Interviewer: A lysine stands out on this helical site, a positive charge beside a strip of leucines and isoleucines. It belongs to our target, a bacterial TolC family protein, and the binder is a nanobody.

The target sequence: SISVATFYLQVIAAKKQIEIAEVQILQTKTQLAFTRKRVDAGALPELNAAEIEAQLARDTTTLVNAQASYEQALIQLKAAINLDMATPFE

The starting nanobody: EVQLVESGGGLVQAGESLRLSCAASGSDSIILEVGWYRQPPGKQREGVAAITLSGLTRYAESVKGRFAISKANAKNTVYLQMNSLRPEDTAVYYCKVDVPRSDYWGQGTQVTVSS

Predicted complex (target, then binder):
């Protein structure tokens, strides 16, 4: 039905947002590791690492929100399938 | 802090199968990726398989088609199904868990494949 198709598309979209957020976190995590080594060697000030850690925290929030949206979309899809399956045969 | 419990290793004959598991606990951090690594006798640790939060998988070329990684999200557990095992698969297998600010390693489980 239209409801099942709508929720299916929402699940697909939410999963893609998770994939996008995963890429972003991995990039930020790599940048932090590189910068942390330079800070520990005295080549960069601590502020540079702190800025990247702040970005990592924001990226983490984005990922957590994307995961929550995906889980909610899955719940709605399963509910829609159950309602559709309860429709009497014609 | 994440604690990892690995299990499922052992001694098997070539051609047989084993299923490794890695259960993670003790952290509120979101898990980005879980991977399996192995260290054959006298060699360096090498990557075997990994699965992301979204379920994307990747495998070393030497194990493609024989090994399958999967996860049970409700249990925070990742499985490595190892089929058609060969003597060169003999190694200590390690679970690695990536979270945003850190990586965690298990203590390893021995897999020995006799010919």

How do they meet?

Designer: Every structure and outcome here is a computed prediction, with no assay behind it. Numbering runs sequentially along each chain, not by an antibody scheme.

That lysine, the target's Lys29, hydrogen-bonds to the backbone of the binder's Val99 and Ser102 in CDR3. In the same loop, Pro100 rests on target Thr60 and Arg101 forms a salt bridge with target Glu53. CDR1 sets Ile30 against the target's Leu63, and Leu32 against its Ile25 and Leu26. CDR2 gathers around the target's Glu22. Each step alters the parent sequence, meaning the best design so far.

Interviewer: What happens with L32Y and S54W?

Designer: Predicted affinity falls sharply, and no reliable binding pose emerges. In the parent, Leu32 lies on the target's Ile25 and Leu26, while Ser54 in CDR2 hydrogen-bonds to its Lys15 and Glu22 and touches Ile18. Aromatic rings may be too bulky here, though either change could be responsible.

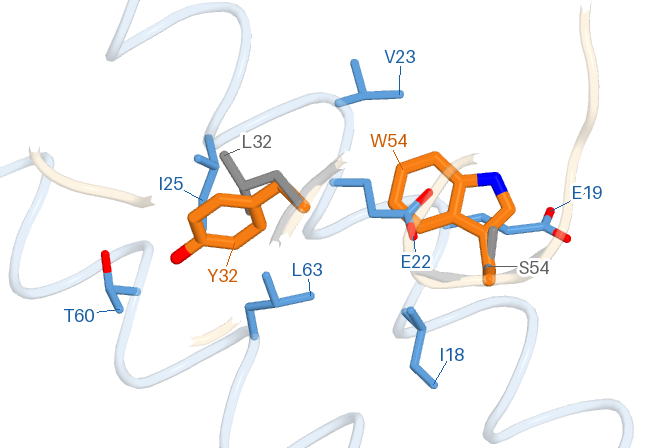
S54W and L32Y laid onto the parent's pose near target Ile18, Glu22 and Ile25, with old side chains gray, new ones orange and target residues blue. The close-ups each come from a single predicted structure, whose polar contacts are dashed; the description keeps to bonds found in a majority of the models.

Interviewer: And D98K, in CDR3?

Designer: There is a large fall in predicted affinity, and the pose becomes uncertain. The binder's Asp98 only grazes the target's Lys29, but a lysine here puts one positive charge near another. Repulsion is a reasonable inference.

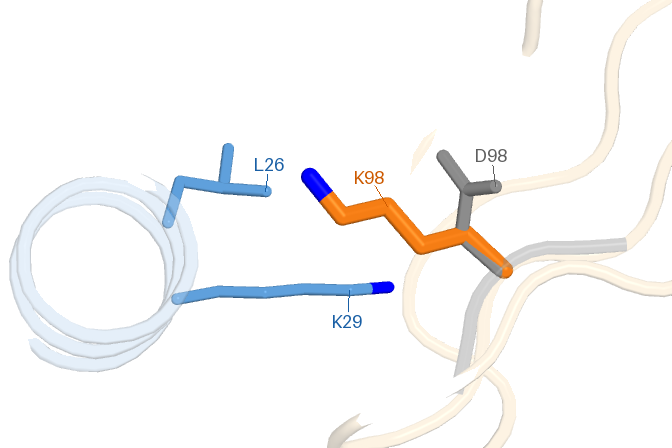
D98K laid onto the parent's pose, with target Leu26 and Lys29.

Interviewer: How about T52V with R101Q?

Designer: Predicted affinity falls, with no dependable pose. Valine removes the hydroxyl of Thr52, a CDR2 residue just within reach of the target's Glu22. Glutamine removes the charge that pairs Arg101 with the target's Glu53. Either loss could matter.

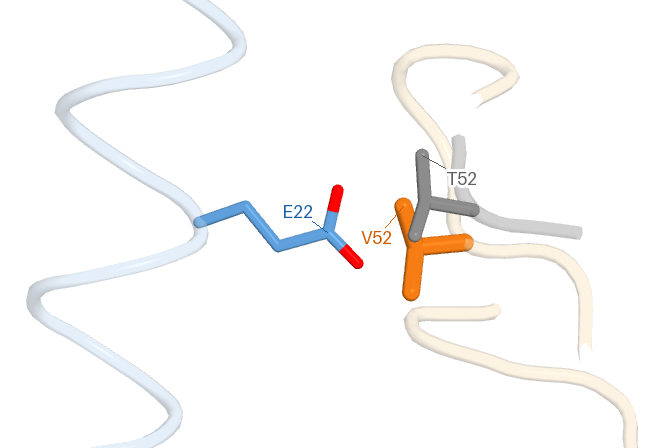
T52V beside target Glu22.

Interviewer: What do L32E and D103R do?

Designer: They bring a steep fall in predicted affinity, and the binder cannot be placed with confidence. Glutamate puts a charge where Leu32 meets the target's nonpolar Ile25 and Leu26. Arginine reverses the charge of CDR3's Asp103, on the fringe of target Lys29. Both look unfavorable, but their effects can't be separated.

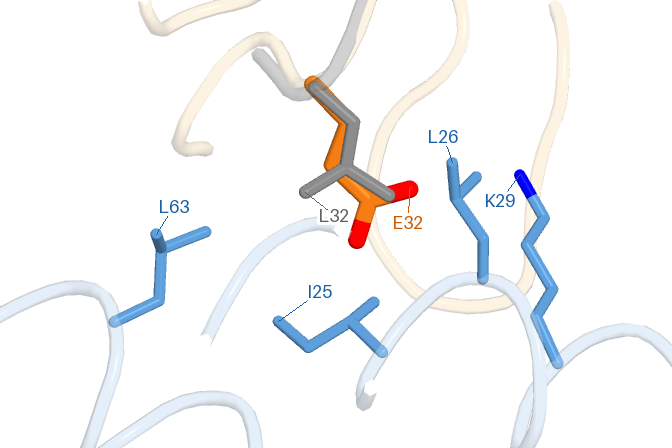
L32E laid onto the parent's pose, with target Ile25, Leu26, Lys29 and Leu63.

Interviewer: What about L53R, in CDR2?

Designer: Predicted affinity falls. The binder's Leu53 nestles against the target's Ile18, Glu22 and Leu63, and its backbone hydrogen-bonds to Glu22. Arginine might seem a natural partner for that glutamate, yet it yields no trustworthy pose. Perhaps a long, charged side chain fits poorly between the nonpolar neighbors.

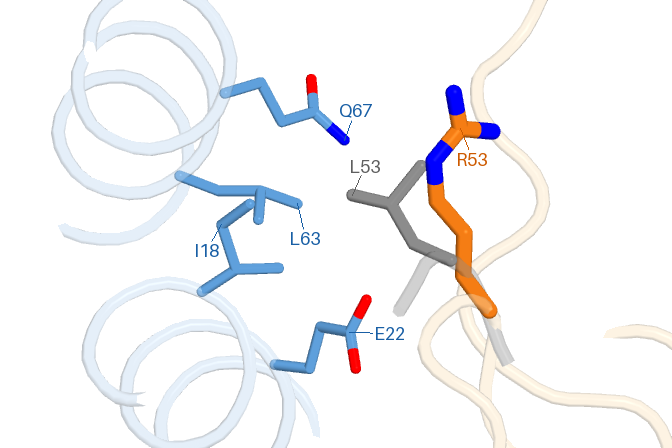
L53R among target Ile18, Glu22, Leu63 and Gln67.

Interviewer: Suppose S54G and D98N go in together.

Designer: Then predicted affinity falls a long way, and the pose is unresolved. Glycine lacks the hydroxyl that Ser54 offers the target's Glu22, and it may loosen the loop. Asparagine keeps the shape of Asp98 but drops its negative charge near target Lys29. The cost belongs to the pair.

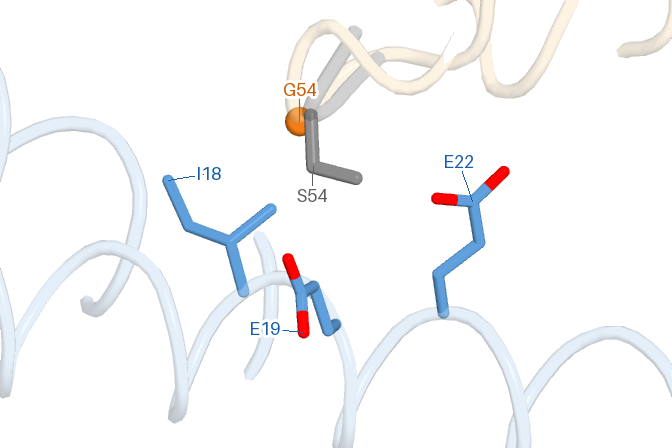
S54G near target Ile18, Glu19 and Glu22.

Interviewer: And I30A, in CDR1?

Designer: It falls in predicted affinity and has no convincing pose. The binder's Ile30 leans on the target's Leu63, and alanine offers much less surface. Isoleucine could also be supporting its own loop, so the contact need not be the cause.

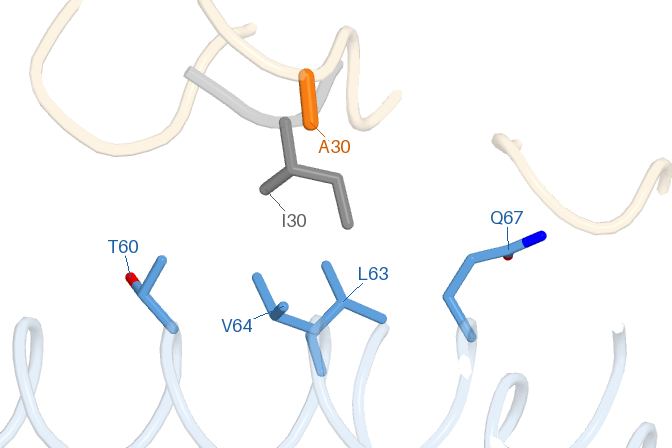
I30A facing target Thr60, Leu63, Val64 and Gln67.

Interviewer: How does L53V fare?

Designer: Predicted affinity is about level, so the parent sequence stays. Valine keeps the packing and backbone hydrogen bond to the target's Glu22 but no longer reaches Ile18 or Leu63. The binder's Leu56 also leaves target Glu19. Those nonpolar contacts of Leu53 appear dispensable.

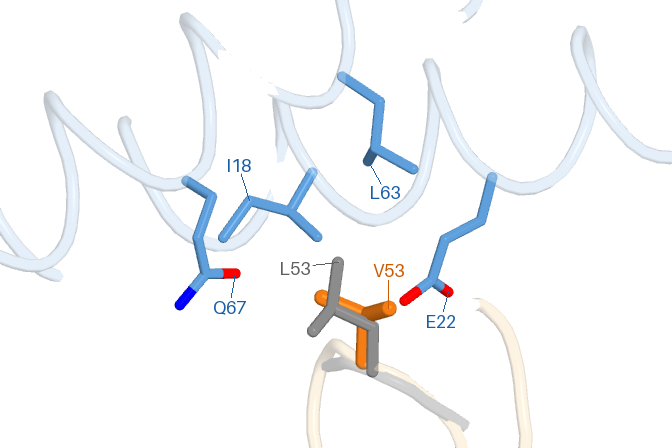
L53V with target Ile18, Glu22, Leu63 and Gln67.

Interviewer: What comes of D98F?

Designer: A fall in predicted affinity, with no settled pose. Phenylalanine replaces a small acid near the target's Lys29 with a large neutral ring. Taken with D98K, this suggests the position prefers a negative charge, even though the parent's contact is faint.

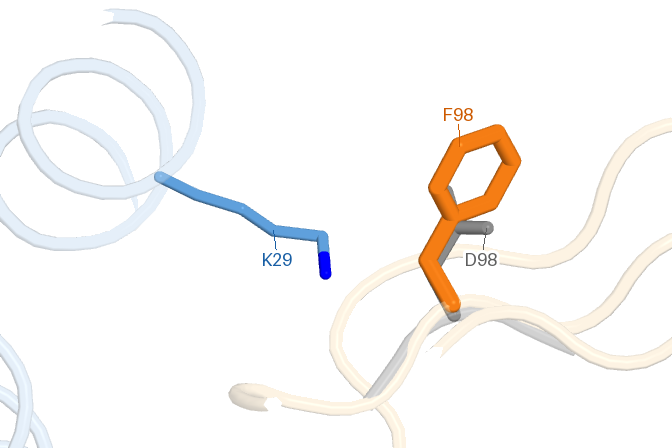
D98F next to target Lys29.

Interviewer: And S54M paired with V99E?

Designer: Predicted affinity falls, and the placement is again unreliable. Methionine cannot replace the side-chain hydrogen bond from Ser54 to the target's Glu22. Val99 binds target Lys29 through its backbone, so an acidic side chain there has no assured partner. Either change may do the damage.

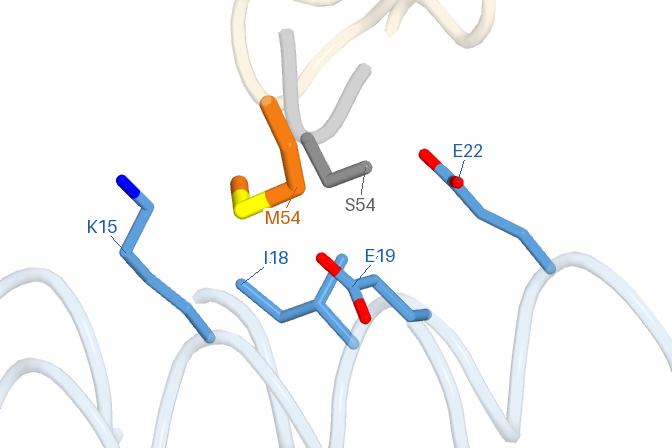
S54M near target Lys15, Ile18, Glu19 and Glu22.

Interviewer: What does L32V do?

Designer: Predicted affinity rises, and this becomes the parent sequence. Valine still rests on the target's Ile25 and Leu26 and now touches Glu22 too. The binder's Glu33 comes against Leu26, and Asp98 forms a salt bridge with Lys29, while Ser54 gives up its contacts with Lys15 and Ile18. The shorter side chain plausibly lets the binder settle closer to this stretch of helix.

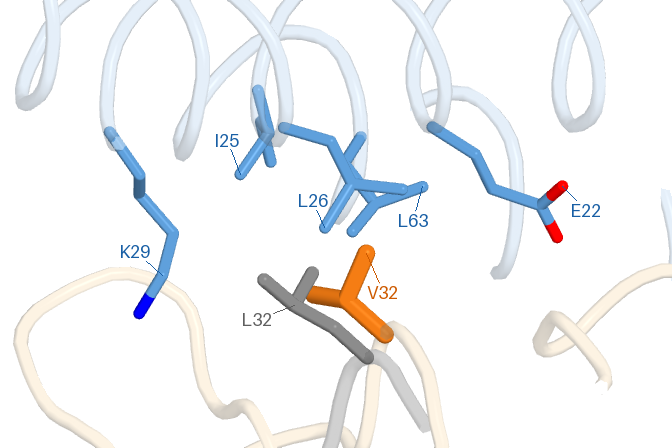
L32V with target Glu22, Ile25, Leu26 and Lys29.

Interviewer: On that parent, what about P100V in CDR3?

Designer: Predicted affinity falls. In this parent, Pro100 sits on the target's Ile25 and Thr60. Valine keeps Thr60, trades Ile25 for the target's Leu56 and adds a backbone hydrogen bond to Lys29, while the binder's Ile30 slips off Leu63. The new contacts don't pay, possibly because proline's ring holds the loop in a useful shape.

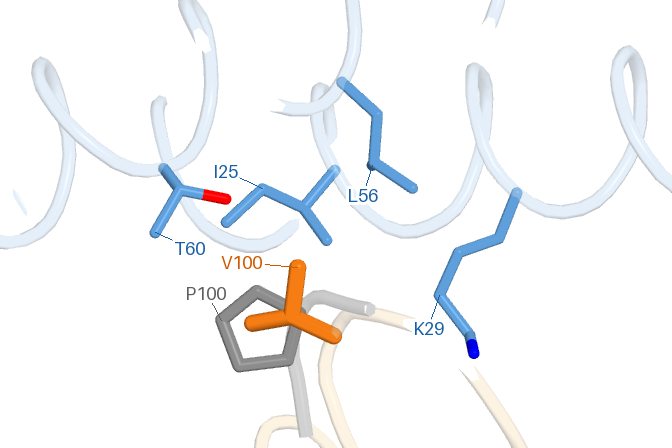
P100V among target Ile25, Lys29, Leu56 and Thr60.

Interviewer: And L53I?

Designer: Predicted affinity is essentially unchanged, and the parent is kept. Leu53 here touches the target's Ile18 and Glu22, with its backbone bonded to Glu22, whereas isoleucine only brushes Glu22 and Gln67. The binder's Ile30 also loses Leu63. Neither set of contacts seems essential, so that lost contact alone hardly explains I30A.

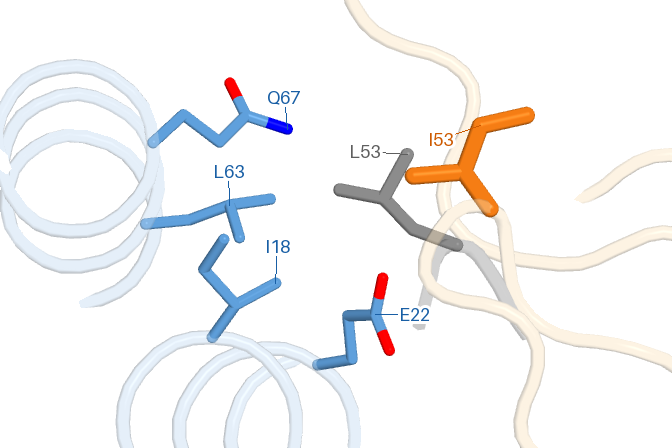
L53I near target Ile18, Glu22, Leu63 and Gln67.

Interviewer: What happens when L56R joins P100I?

Designer: The pair falls in predicted affinity. At the binder's position 56, in CDR2, arginine lies against target Glu19 just as leucine does, without forming a salt bridge. Isoleucine keeps proline's contacts with Ile25 and Thr60, and adds the target's Leu56 and a backbone bond to Lys29. The contacts don't explain the fall, though losing proline's rigidity could contribute.

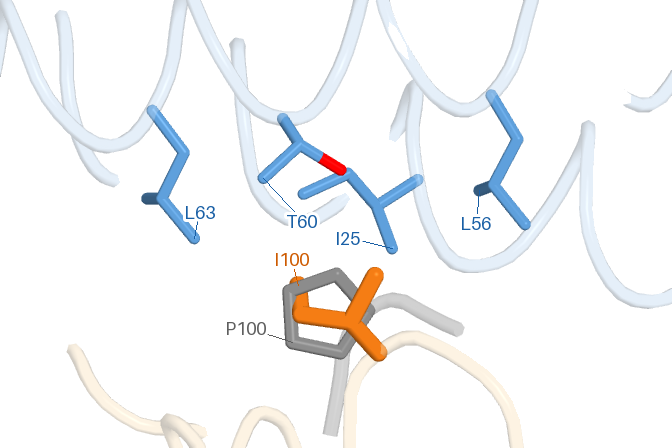
P100I with target Ile25, Leu56, Thr60 and Leu63.

Interviewer: How about D98N with S102R?

Designer: Predicted affinity falls. Asn98 keeps a hydrogen bond and packing with the target's Lys29, but loses aspartate's salt bridge and its contact with Leu26. Arg102 retains serine's backbone bond to Lys29. The binder's Asp103 picks up a salt bridge to that lysine, evidently not enough to compensate. Both changes make CDR3 more positive, which probably suits Lys29 poorly.

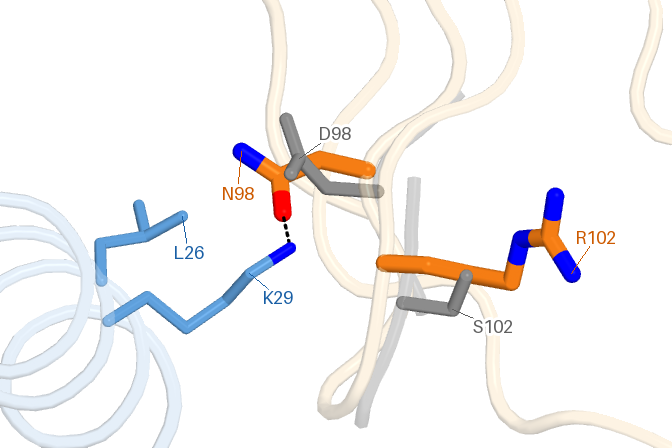
D98N and S102R around target Leu26 and Lys29.

Interviewer: And P100E?

Designer: It brings a fall in predicted affinity. Glutamate stays on the target's Thr60 but loses Ile25, while the binder's Arg101 gains contact with target Leu56. The new acid makes no salt bridge to Lys29, so negative charge apparently needs the proper location. Proline's constraint on the loop is gone as well.

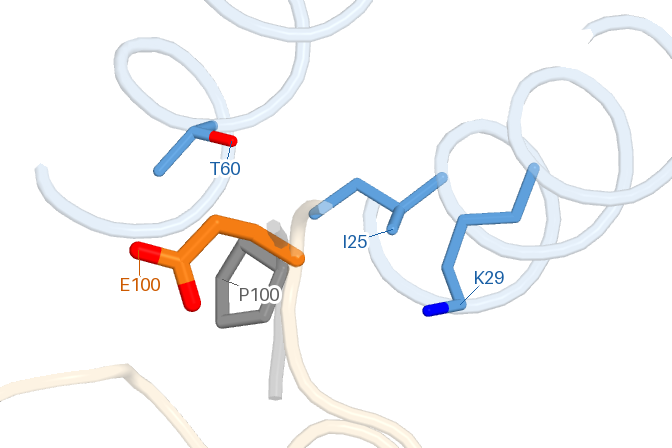
P100E near target Ile25, Lys29 and Thr60.

Interviewer: What about L53N with S102D?

Designer: Predicted affinity rises, and both changes enter the parent sequence. Asn53 only skims the target's Glu22 and Gln67, giving up leucine's packing and backbone bond, and the binder's Ile30 leaves Leu63. Asp102 keeps the backbone bond to Lys29. The contacts offer no clear reason for the gain. Extra negative charge near the lysine may help, as may a polar residue at a loosely packed position, but neither change is tested alone.

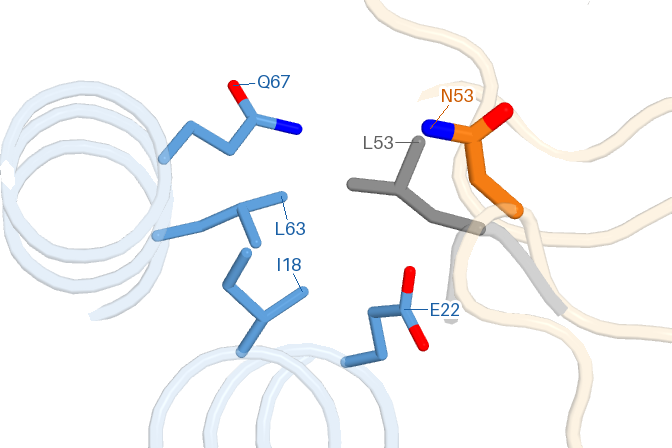
L53N beside target Ile18, Glu22, Leu63 and Gln67.

Interviewer: From there, what do V32L and D102G do?

Designer: Together they make predicted affinity fall. Leucine keeps the target's Ile25 and Leu26 but loses valine's contact with Glu22, reversing an earlier favorable change. Glycine preserves the backbone bond to Lys29 while shedding the charge and adding flexibility. The result fits a preference for Val32, but leaves the share of position 102 open.

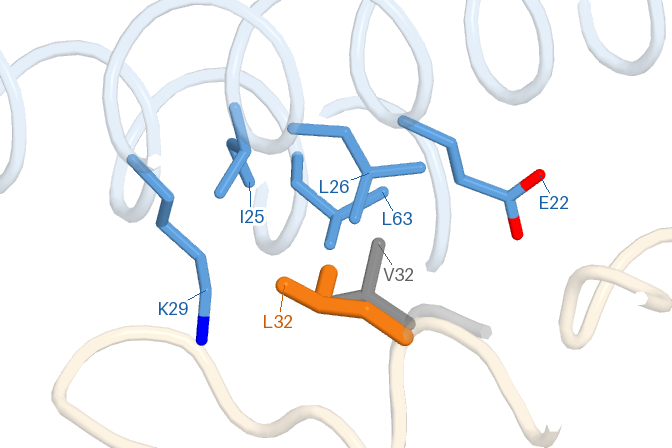
V32L with target Glu22, Ile25, Leu26 and Lys29.

Interviewer: And P100Y with D103N?

Designer: Predicted affinity falls. Tyrosine rests on the target's Thr60 as proline does, and Asn103 stays at the margin of Lys29 like the aspartate it replaces. With contacts so similar, a less rigid loop or the lost charge is only a possible explanation.

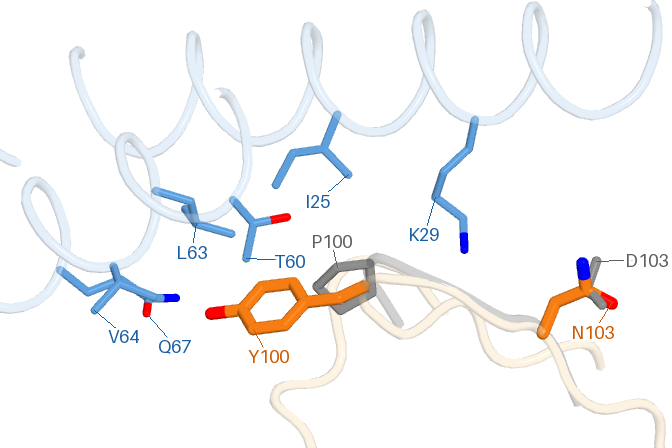
P100Y and D103N near target Ile25, Lys29, Thr60 and Leu63.

Interviewer: Which design comes out best overall?

Designer: The one carrying L32V, L53N and S102D. Its predicted affinity is far above that of the starting nanobody, and its modelled interface is moderately confident.

The final sequence: EVQLVESGGGLVQAGESLRLSCAASGSDSIIVEVGWYRQPPGKQREGVAAITNSGLTRYAESVKGRFAISKANAKNTVYLQMNSLRPEDTAVYYCKVDVPRDDYWGQGTQVTVSS

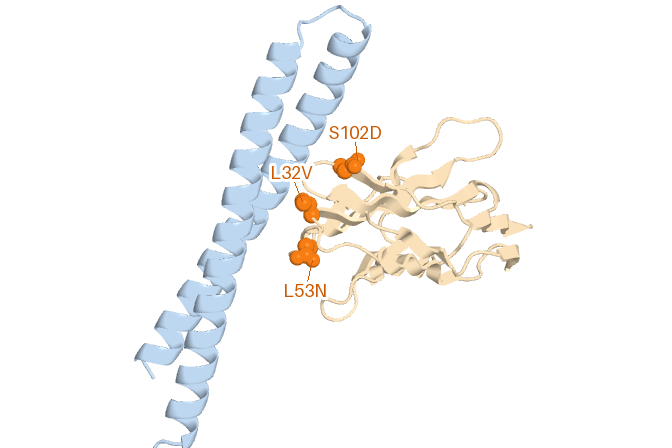
The whole final complex, with the target pale blue, the binder pale orange and side chains that differ from the start as orange spheres.

Interviewer: So what does this target want from a binder?

Designer: The predictions favor a binder that holds the target's Glu22 and Lys29 and covers the nonpolar patch between them. A compact valine at binder position 32 suits Ile25 and Leu26, with Glu33 also against Leu26. The small hydroxyl residues Thr52 and Ser54 hydrogen-bond to Glu22, while the binder's Leu56 rests on Glu19.

At Lys29, they favor an acidic CDR3, with Asp98 making the salt bridge and the backbones of Val99 and Asp102 supplying hydrogen bonds. Proline at 100, over target Thr60, does better than every variant that replaces it. Ile30 is worth keeping, while position 53 tolerates valine, isoleucine or, alongside Asp102, asparagine.

The predictions argue against positive charge near Lys29, a ring at 98 and arginine at 53. On the weaker evidence of paired changes, they also discourage bulk or charge at 32 and giving up the serine at 54.